Designing a minibinder against riboflavin synthase

Our target is bacterial riboflavin synthase, the enzyme that carries out the last step in making vitamin B2. The site we are looking at combines a largely hydrophobic helix face with nearby loops and a little strand surface.

Here is the target sequence: MFSGLVEAVGRLRSRTPRSGGARLEVECALAGEPLRHGESVAVNGVCLTVAASGAHGFAADLSPETLSRTTLGRVPVGGRVNVERALRVTDRLGGHIVLGHVDATAAVRAVQLLEAFRVLRVALPPALAPEVAEKGSVAVDGVSLTVAAVGGDWFEVAVIPATLEGTTLKDRRVGDLVNLETDVLAKYVRRALGEGRASLETVLAGWGHAEG

And here is our starting design, a minibinder of 63 residues: MRFSRRDRRALRRRARRYVRKVFKALDEGDEEALARALEKDRAEFTRLFLRAMQRAERRARRR

Co-folded model of the target and the binder:
């Protein structure tokens, strides 16, 4: 589980096919304790399990589903990625929950440059539209952002200078695909509004262990 | 991950409370109440969700 506060921008060193999935090797420098085998790490907002780590980065395995449903199958070797280690149980509470379970990929439709700021307009898949609201939170490539505006099939985020400098978002151009994860609170609100007696167990089973 | 019955119930109750406060603030045109609901009730939901996840993870490790 993550906060959407990216800790480092890494580089994809390799992506090697493995039984329909792949192994990623990511070069990055994280402050603090080294990543450990079996630890969770987010790469562009995708929760991965560390398979190996060292002084210069880590390796993680991707399922076929992850390759097909996220941008991780498309990042070129040598490309930059956002990296965040999983929250510890004792970490500060509050802010935006990022599970690292990407809901969709979407295209950047516009980039507006405002001196030190950028406004990104991103396509909003119809299936996610009820879960994205002005002043709400959304994760874009694992970066927690506040929604500035919502249209019929798009939303906008304003990216402040510190976030531009500390993430891959400064490199985004019109036509680029990004990973989207809507806020888990928005999913709960959608159920409460849409069905009145929405099955919370169904939503929770989708994020964790299926109950059958 | 499987949440306990108690945790699922708590999360549902918190989400319904959030929805009620938001609609009440919108109906009354109370922008300050809306801002408080978005901030405070979101933070409380977040804490409950994180604790539920922690409990579910501990149970999964014992299996």
């Amino acid at each position: 589980m993550f906060s959407g506060l990216v800790e480092a921008v890494g580089r994809l060193r390799s992506r090697t096919p493995r039984s329909g999935g792949a192994r990623l090797e990511v070069e990055c420098a994280l402050a603090g304790e080294p990543l450990r085998h079996g630890e969770s790490v987010a790469v562009n907002g995708v929760c991965l399990t560390v398979a190996a780590s060292g002084a210069h980065g880590f390796a993680a395995d991707l399922s076929p589903e992850t390759l097909s449903r996220t941008t991780l199958g498309r990042v070129p070797v040598g490309g930059r990625v956002n990296v965040e280690r999983a929250l510890r149980v004792t970490d500060r509470l509050g802010g935006h929950i990022v599970l690292g379970h990407v809901d969709a990929t979407a295209a950047v439709r516009a980039v507006q440059l405002l001196e030190a700021f950028r406004v990104l307009r991103v396509a909003l898949p119809p299936a996610l539209a009820p879960e994205v609201a002005e002043k709400g939170s959304v994760a874009v490539d694992g970066v927690s952002l506040t929604v500035a505006a919502v249209g019929g099939d798009w939303f906008e985020v304003a990216v402040i200078p510190a976030t531009l400098e500390g993430t891959t978002l400064k490199d985004r151009r019109v036509g680029d695909l990004v990973n989207l994860e809507t806020d888990v609170l928005a999913k709960y609100v959608r159920r409460a509004l849409g069905e009145g007696r929405a099955s919370l167990e169904t939503v929770l089973a989708g994020w964790g262990h299926a109950e059958g | 991950m499987r949440f306990s019955r108690r945790d699922r119930r708590a999360l549902r109750r918190r989400a319904r409370r959030y929805v009620r406060k938001v609609f009440k603030a919108l109906d009354e045109g109370d922008e300050e109440a809306l801002a408080r609901a978005l901030e405070k009730d979101r933070a409380e939901f977040t804490r409950l969700f994180l604790r539920a996840m922690q409990r579910a993870e501990r149970r999964a490790r014992r299996r």

Nothing here is measured: the structures are predictions, and every statement about binding is inferred from them. The binder has two helices, and at the outset it cannot be placed on the target with any confidence. Each variant is made by editing the running best binder and is then compared with it.

Variant 1. We begin with p.Val19Ala, in the binder's first helix. This edit is expected to enhance affinity, and it gives us a new running best. With valine there is no reliable placement to inspect, whereas Ala19 rests against Val189 of the target helix. Perhaps the smaller side chain lets the helices approach more closely, and alanine also suits a helix better than valine does.

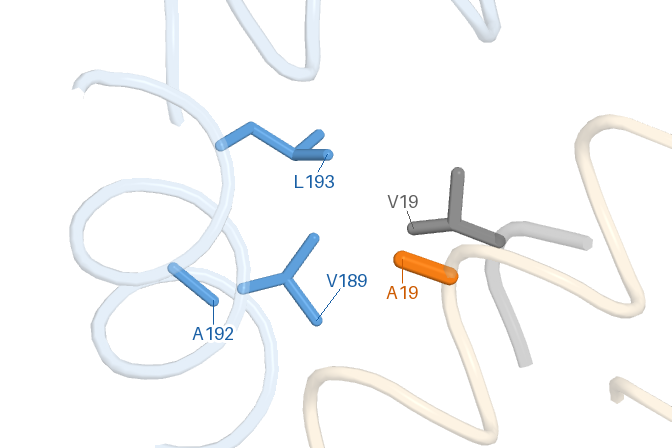
The edit p.Val19Ala is shown with the old side chain in gray, the new one in orange, and target Val189, Ala192 and Leu193 in blue. The close-ups each come from a single predicted structure, whose polar contacts are dashed; the text follows the consensus of the predictions, so the two can differ.

Variant 2. In the second helix we try p.Gln54Ile. Predicted affinity is about the same, so the running best stands. Glutamine only grazes the target's loop residue Val89, while isoleucine packs against it. The hydrophobic pairing looks sensible, but it brings no evident benefit.

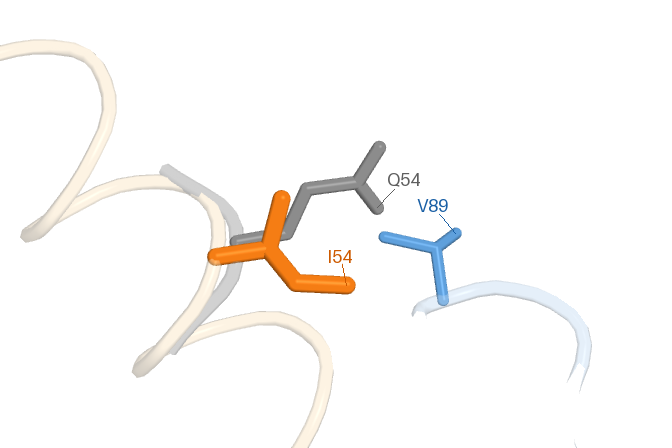
Here p.Gln54Ile appears beside target Val89.

Variant 3. Now four edits come together: p.Arg8Trp in the first helix, and p.Leu34Phe, p.Thr46Met and p.Phe49Tyr in the second. The calculation strongly disfavors the set, and we leave it behind. Beforehand, Arg8 and Leu34 make little or no contact, Thr46 lies against target Leu93 and Ile97, and Phe49 nestles among target Met1, Ile97, Leu99 and Val184. Afterwards the binder has no dependable placement. A tyrosine hydroxyl may be costly in such oily surroundings, but we cannot single out any one edit.

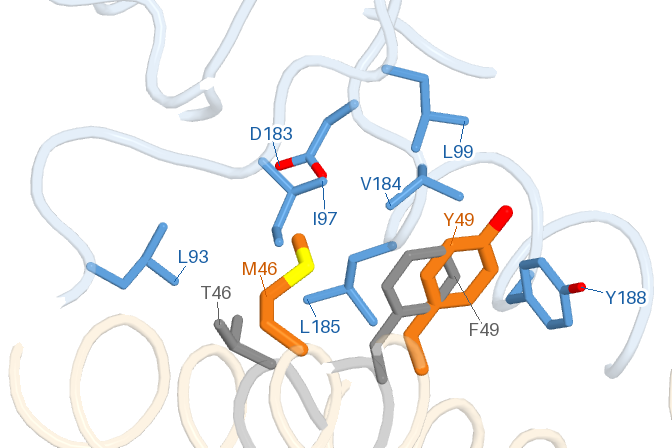
The edits p.Phe49Tyr and p.Thr46Met are drawn with target residues including Leu93, Ile97, Leu99 and Val184.

Variant 4. Next is p.Arg12Leu, in the first helix. The predicted effect is large and positive, and we carry it forward. Arginine packs only against target Tyr188, while leucine also reaches Arg191 and Ala192. A compact hydrophobic side chain probably fits this helix face better, and it also removes a positive charge from beside the target's Arg191.

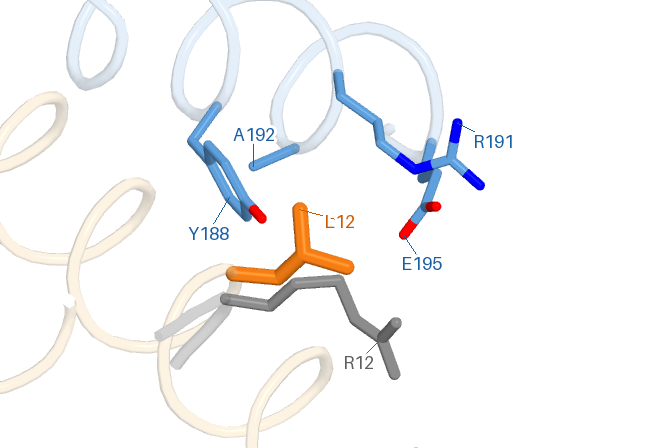
We see p.Arg12Leu with target Tyr188, Arg191, Ala192 and Glu195.

Variant 5. Consider p.Leu12Asp and p.Tyr18Trp in the first helix, with p.Leu34Asp and p.Phe45Ile in the second. Together they are expected to reduce affinity sharply, and none is kept. All four original residues touch the target: Leu12 at the patch we just saw, Tyr18 at Leu185 and Val189, Leu34 at Lys135, and Phe45 at Val184, Leu185 and Tyr188. With the edits, the complex can no longer be modelled confidently. Disrupted hydrophobic packing is a likely cause, though each edit's share is unknown.

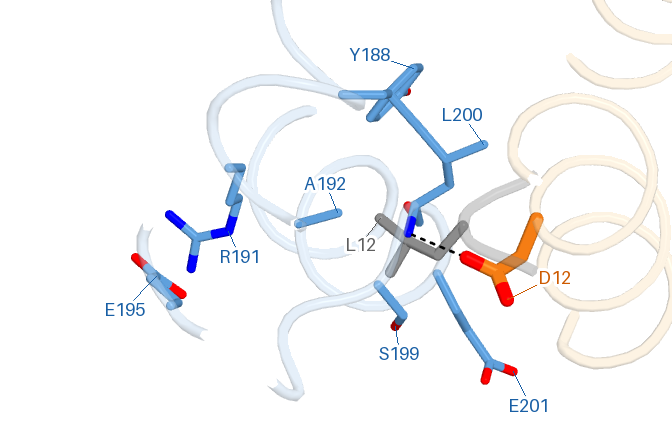
This view shows p.Leu12Asp and nearby target residues, including Tyr188, Arg191 and Ala192.

Variant 6. What about p.Thr46Asp, in the second helix? It is favored by the calculation and joins the running best. Threonine and aspartate both sit against the target's loop residues Leu93 and Ile97. A carboxylate is hardly an obvious partner for them, and the contacts do not explain the gain.

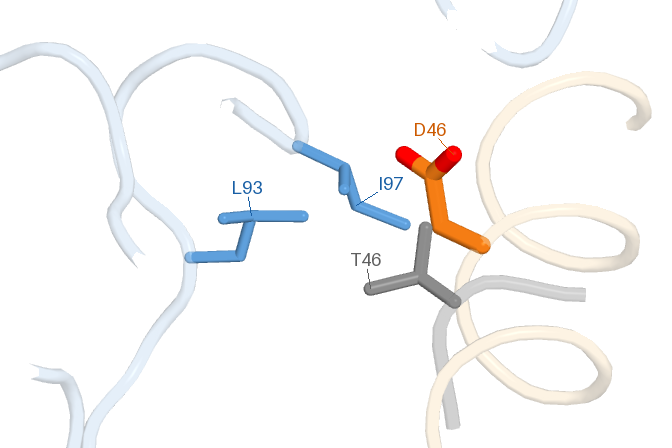
Target Leu93 and Ile97 are drawn around p.Thr46Asp.

Variant 7. We return to binder position 54 with p.Gln54Arg. The predicted effect is neutral, and glutamine stays. Arginine turns a glancing touch on target Val89 into real packing, just as isoleucine does. Closer contact with that valine seems insufficient by itself.

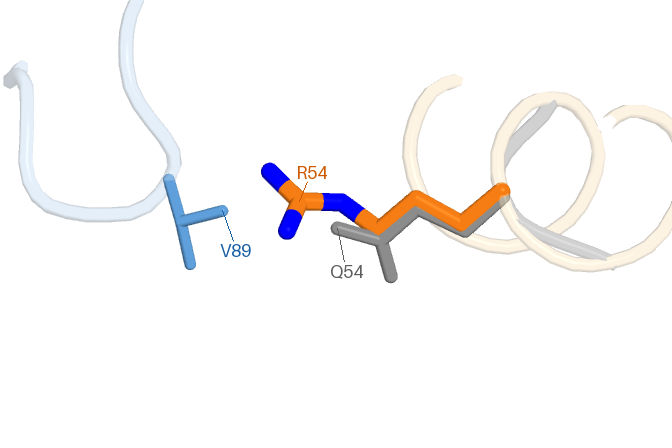
The edit p.Gln54Arg is shown near target Val89, with the old binder superimposed on the new pose.

Variant 8. This one combines p.Phe3Leu, in a loop near the binder's amino terminus, with p.Leu50Ile, p.Met53Tyr and p.Gln54Arg in the second helix. The combination is expected to enhance affinity, so all four go forward. Position 3 brushes target Tyr188 either way. Positions 50 and 53 keep their contact with target Met1, while Ile50 adds target Ile97 and Tyr53 adds target Leu99. Arg54 packs against target Val89 and now hydrogen bonds to the backbone of Arg88 and Val89. Broader coverage of the loops may explain the gain, but the credit belongs to the group.

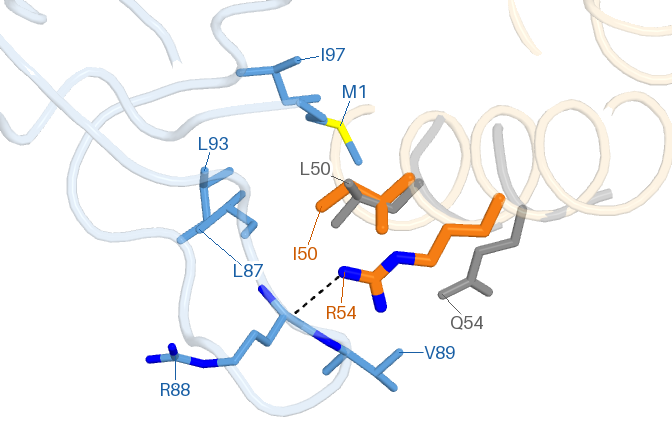
Here are p.Leu50Ile and p.Gln54Arg with target Met1, Leu87, Arg88, Val89, Leu93 and Ile97.

Variant 9. Staying in the second helix, we try p.Phe45Leu. The predicted effect is strongly negative, so we keep phenylalanine. Its ring spans target Val184, Leu185 and Tyr188, whereas leucine reaches only Leu185. Elsewhere, binder Phe49 picks up target Leu185, but binder Tyr18 loses it, and binder Leu38 parts from target Lys135. The broad ring apparently helps seat both helices.

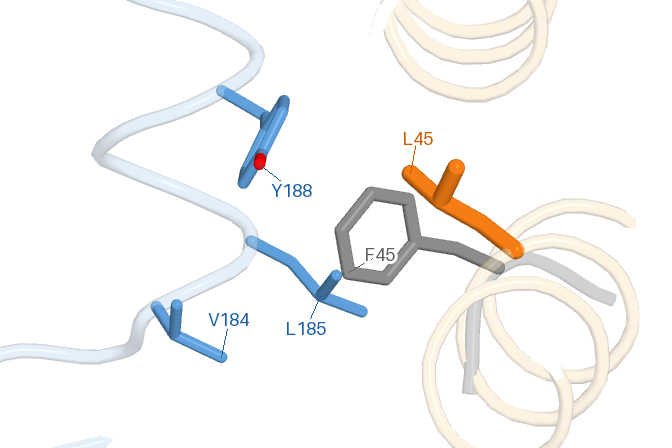
The edit p.Phe45Leu is pictured with target Val184, Leu185 and Tyr188.

Variant 10. Now take p.Arg8Asp and p.Leu26Tyr, both in the first helix. The calculation favors the pair, which becomes part of the running best. Where Arg8 hardly meets target Tyr188, Asp8 packs against it, hydrogen bonds to it, and forms a salt bridge with target Arg191. Position 26 has no lasting contact before or after, and binder Phe23 loses its packing with target Leu193. The charge reversal is the more plausible explanation, although it is not tested alone.

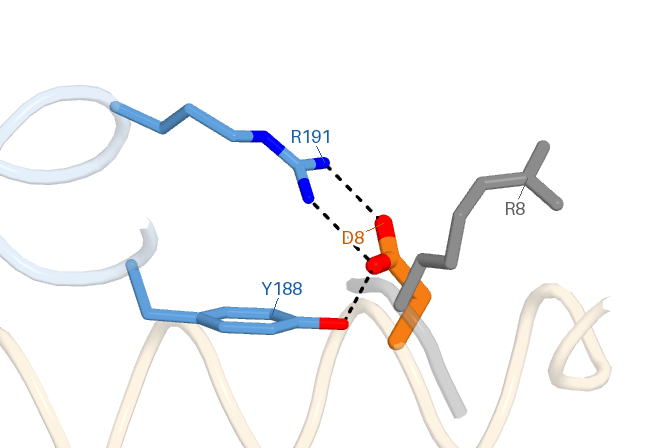
Target Tyr188 and Arg191 accompany p.Arg8Asp in this view.

Variant 11. One turn along from Asp8 comes p.Leu11Trp. It is expected to reduce affinity greatly, and we discard it. Both side chains lie against target Tyr188, so the differences show up elsewhere. Binder Tyr18, Leu38 and Phe45 lose target Val189, Lys135 and Val184, respectively, while binder Phe23 regains target Leu193. This suggests that the bulky indole shifts the binder on its site.

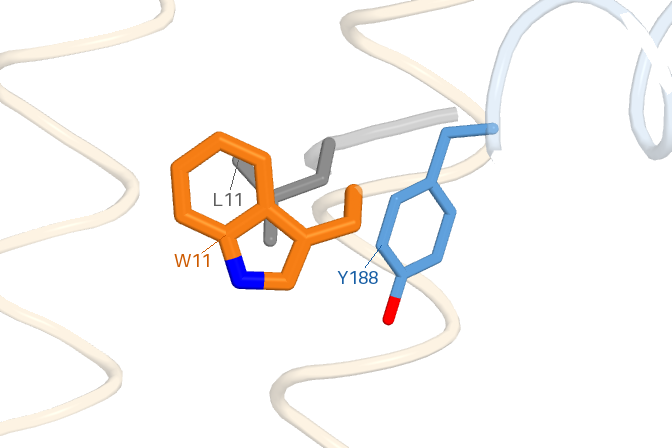
We see p.Leu11Trp next to target Tyr188.

Variant 12. Back in the second helix, the edit is p.Arg42Ile. It is disfavored by the calculation, and arginine remains. Either residue packs against target Leu185, but only arginine makes a salt bridge with target Asp183. The contact between binder Leu38 and target Lys135 also disappears. Arginine seems to do two jobs here, packing with its stem and pairing charges with its tip.

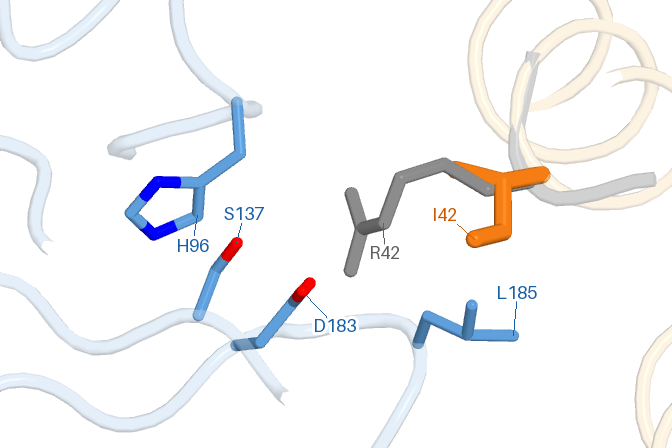
The edit p.Arg42Ile appears with target His96, Ser137, Asp183 and Leu185.

Variant 13. Here we have one edit in each helix, p.Asp27Glu and p.Ala35Glu. Affinity is expected to stay about level, and neither is adopted. These positions make no persistent contact with the target in either form, which probably explains the indifference.

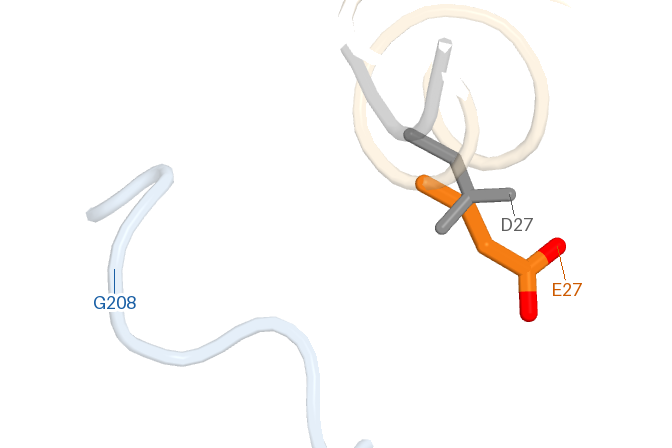
This close-up shows p.Asp27Glu and target Gly208.

Variant 14. We now pair p.Ala35Glu with p.Leu38Met, a turn further along the second helix. The calculation shows no real preference, leaving the running best unchanged. Position 35 still has no stable partner, and methionine leans on target Lys135 as leucine does. One nonpolar side chain appears to stand in for the other.

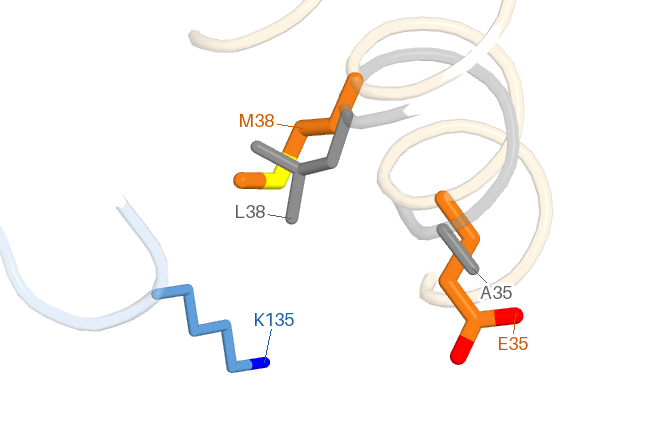
The edits p.Leu38Met and p.Ala35Glu are shown with target Lys135.

Variant 15. Take p.Phe45Ile together with p.Arg54Ala, both in the second helix. The predicted effect is negative, and we keep neither. Ile45 holds target Leu185 but loses Val184 and Tyr188. Ala54 only skims target Val89 and lacks arginine's hydrogen bond to the target's Arg88 backbone. Meanwhile, binder Phe49 trades target Met1 and Leu99 for Leu185, and binder Tyr18 loses target Val189. The resemblance to p.Phe45Leu points toward the missing ring, although either edit could contribute.

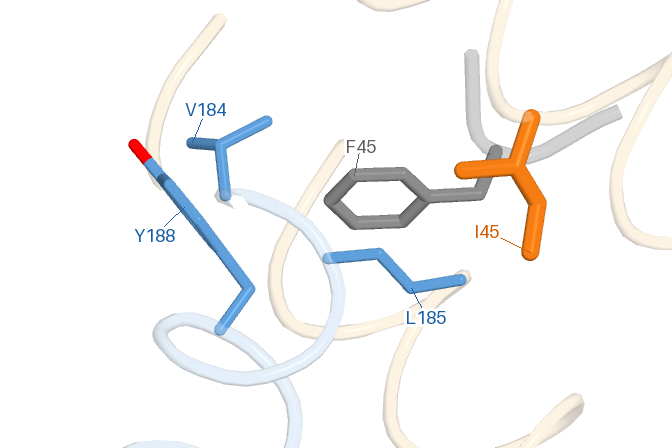
Target Val184, Leu185 and Tyr188 are drawn beside p.Phe45Ile.

Variant 16. In the first helix we try p.Phe23Leu. Predicted affinity is essentially unchanged, so phenylalanine stays. Phe23 has no consistent target contact in the running best, and leucine merely brushes target Val203, so little seems to be lost or gained.

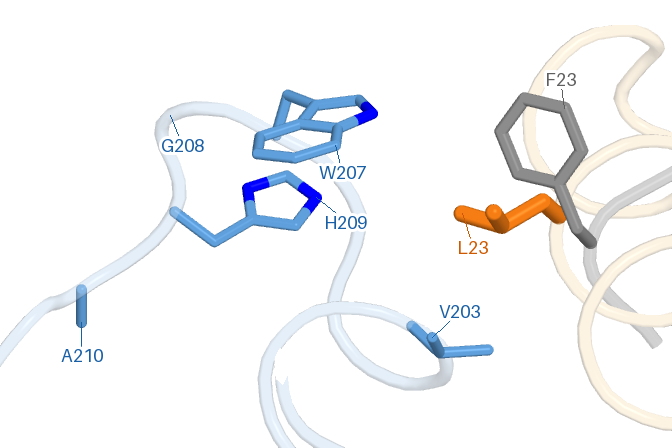
Here p.Phe23Leu is shown with target residues including Val203, Trp207 and His209.

The overall best is therefore variant 10, which is strongly favored over the start and has a confidently predicted interface. It carries p.Phe3Leu, p.Arg8Asp, p.Arg12Leu, p.Val19Ala, p.Leu26Tyr, p.Thr46Asp, p.Leu50Ile, p.Met53Tyr and p.Gln54Arg.

Its sequence is: MRLSRRDDRALLRRARRYARKVFKAYDEGDEEALARALEKDRAEFDRLFIRAYRRAERRARRR

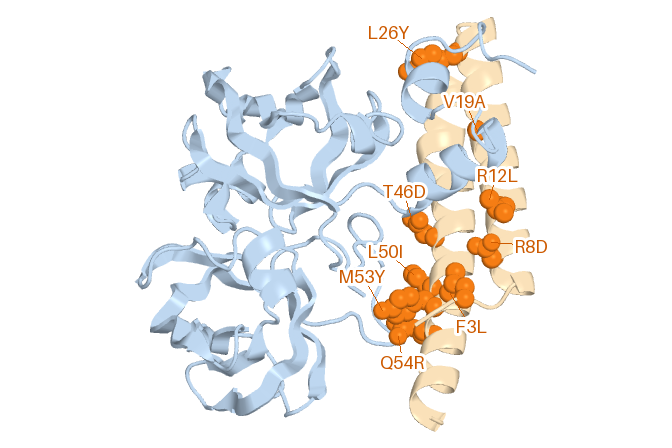
The whole final complex is shown with the target in pale blue, the binder in pale orange, and side chains that differ from the start as orange spheres.

So what does this target want? Along the binder's first helix, the predictions favor small or medium nonpolar side chains facing the target helix from Tyr188 to Leu193. Leucine at 12 and alanine at 19 have the most direct support, with Leu11, Ala15 and the ring of Tyr18 filling out that surface. At its edge, aspartate at 8 complements target Tyr188 and Arg191, though its evidence comes from a paired edit.

On the second helix, the predictions favor phenylalanine at 45, spanning target Val184, Leu185 and Tyr188, and arginine at 42, opposite target Asp183. Aspartate is preferred to threonine at 46, for unclear reasons. Binder Phe49 links the target's helix and loops, while Ile50, Tyr53 and Arg54, favored as part of a group, extend over the loops with packing and backbone hydrogen bonding.

The predictions argue against tryptophan at 11, a smaller aliphatic residue at 45, and giving up the salt bridge at 42. Charge at 12 also looks unwelcome, although aspartate is tried there only alongside other edits. And they offer little reward for the swaps at 23, 27 and 35, where the binder scarcely meets its target.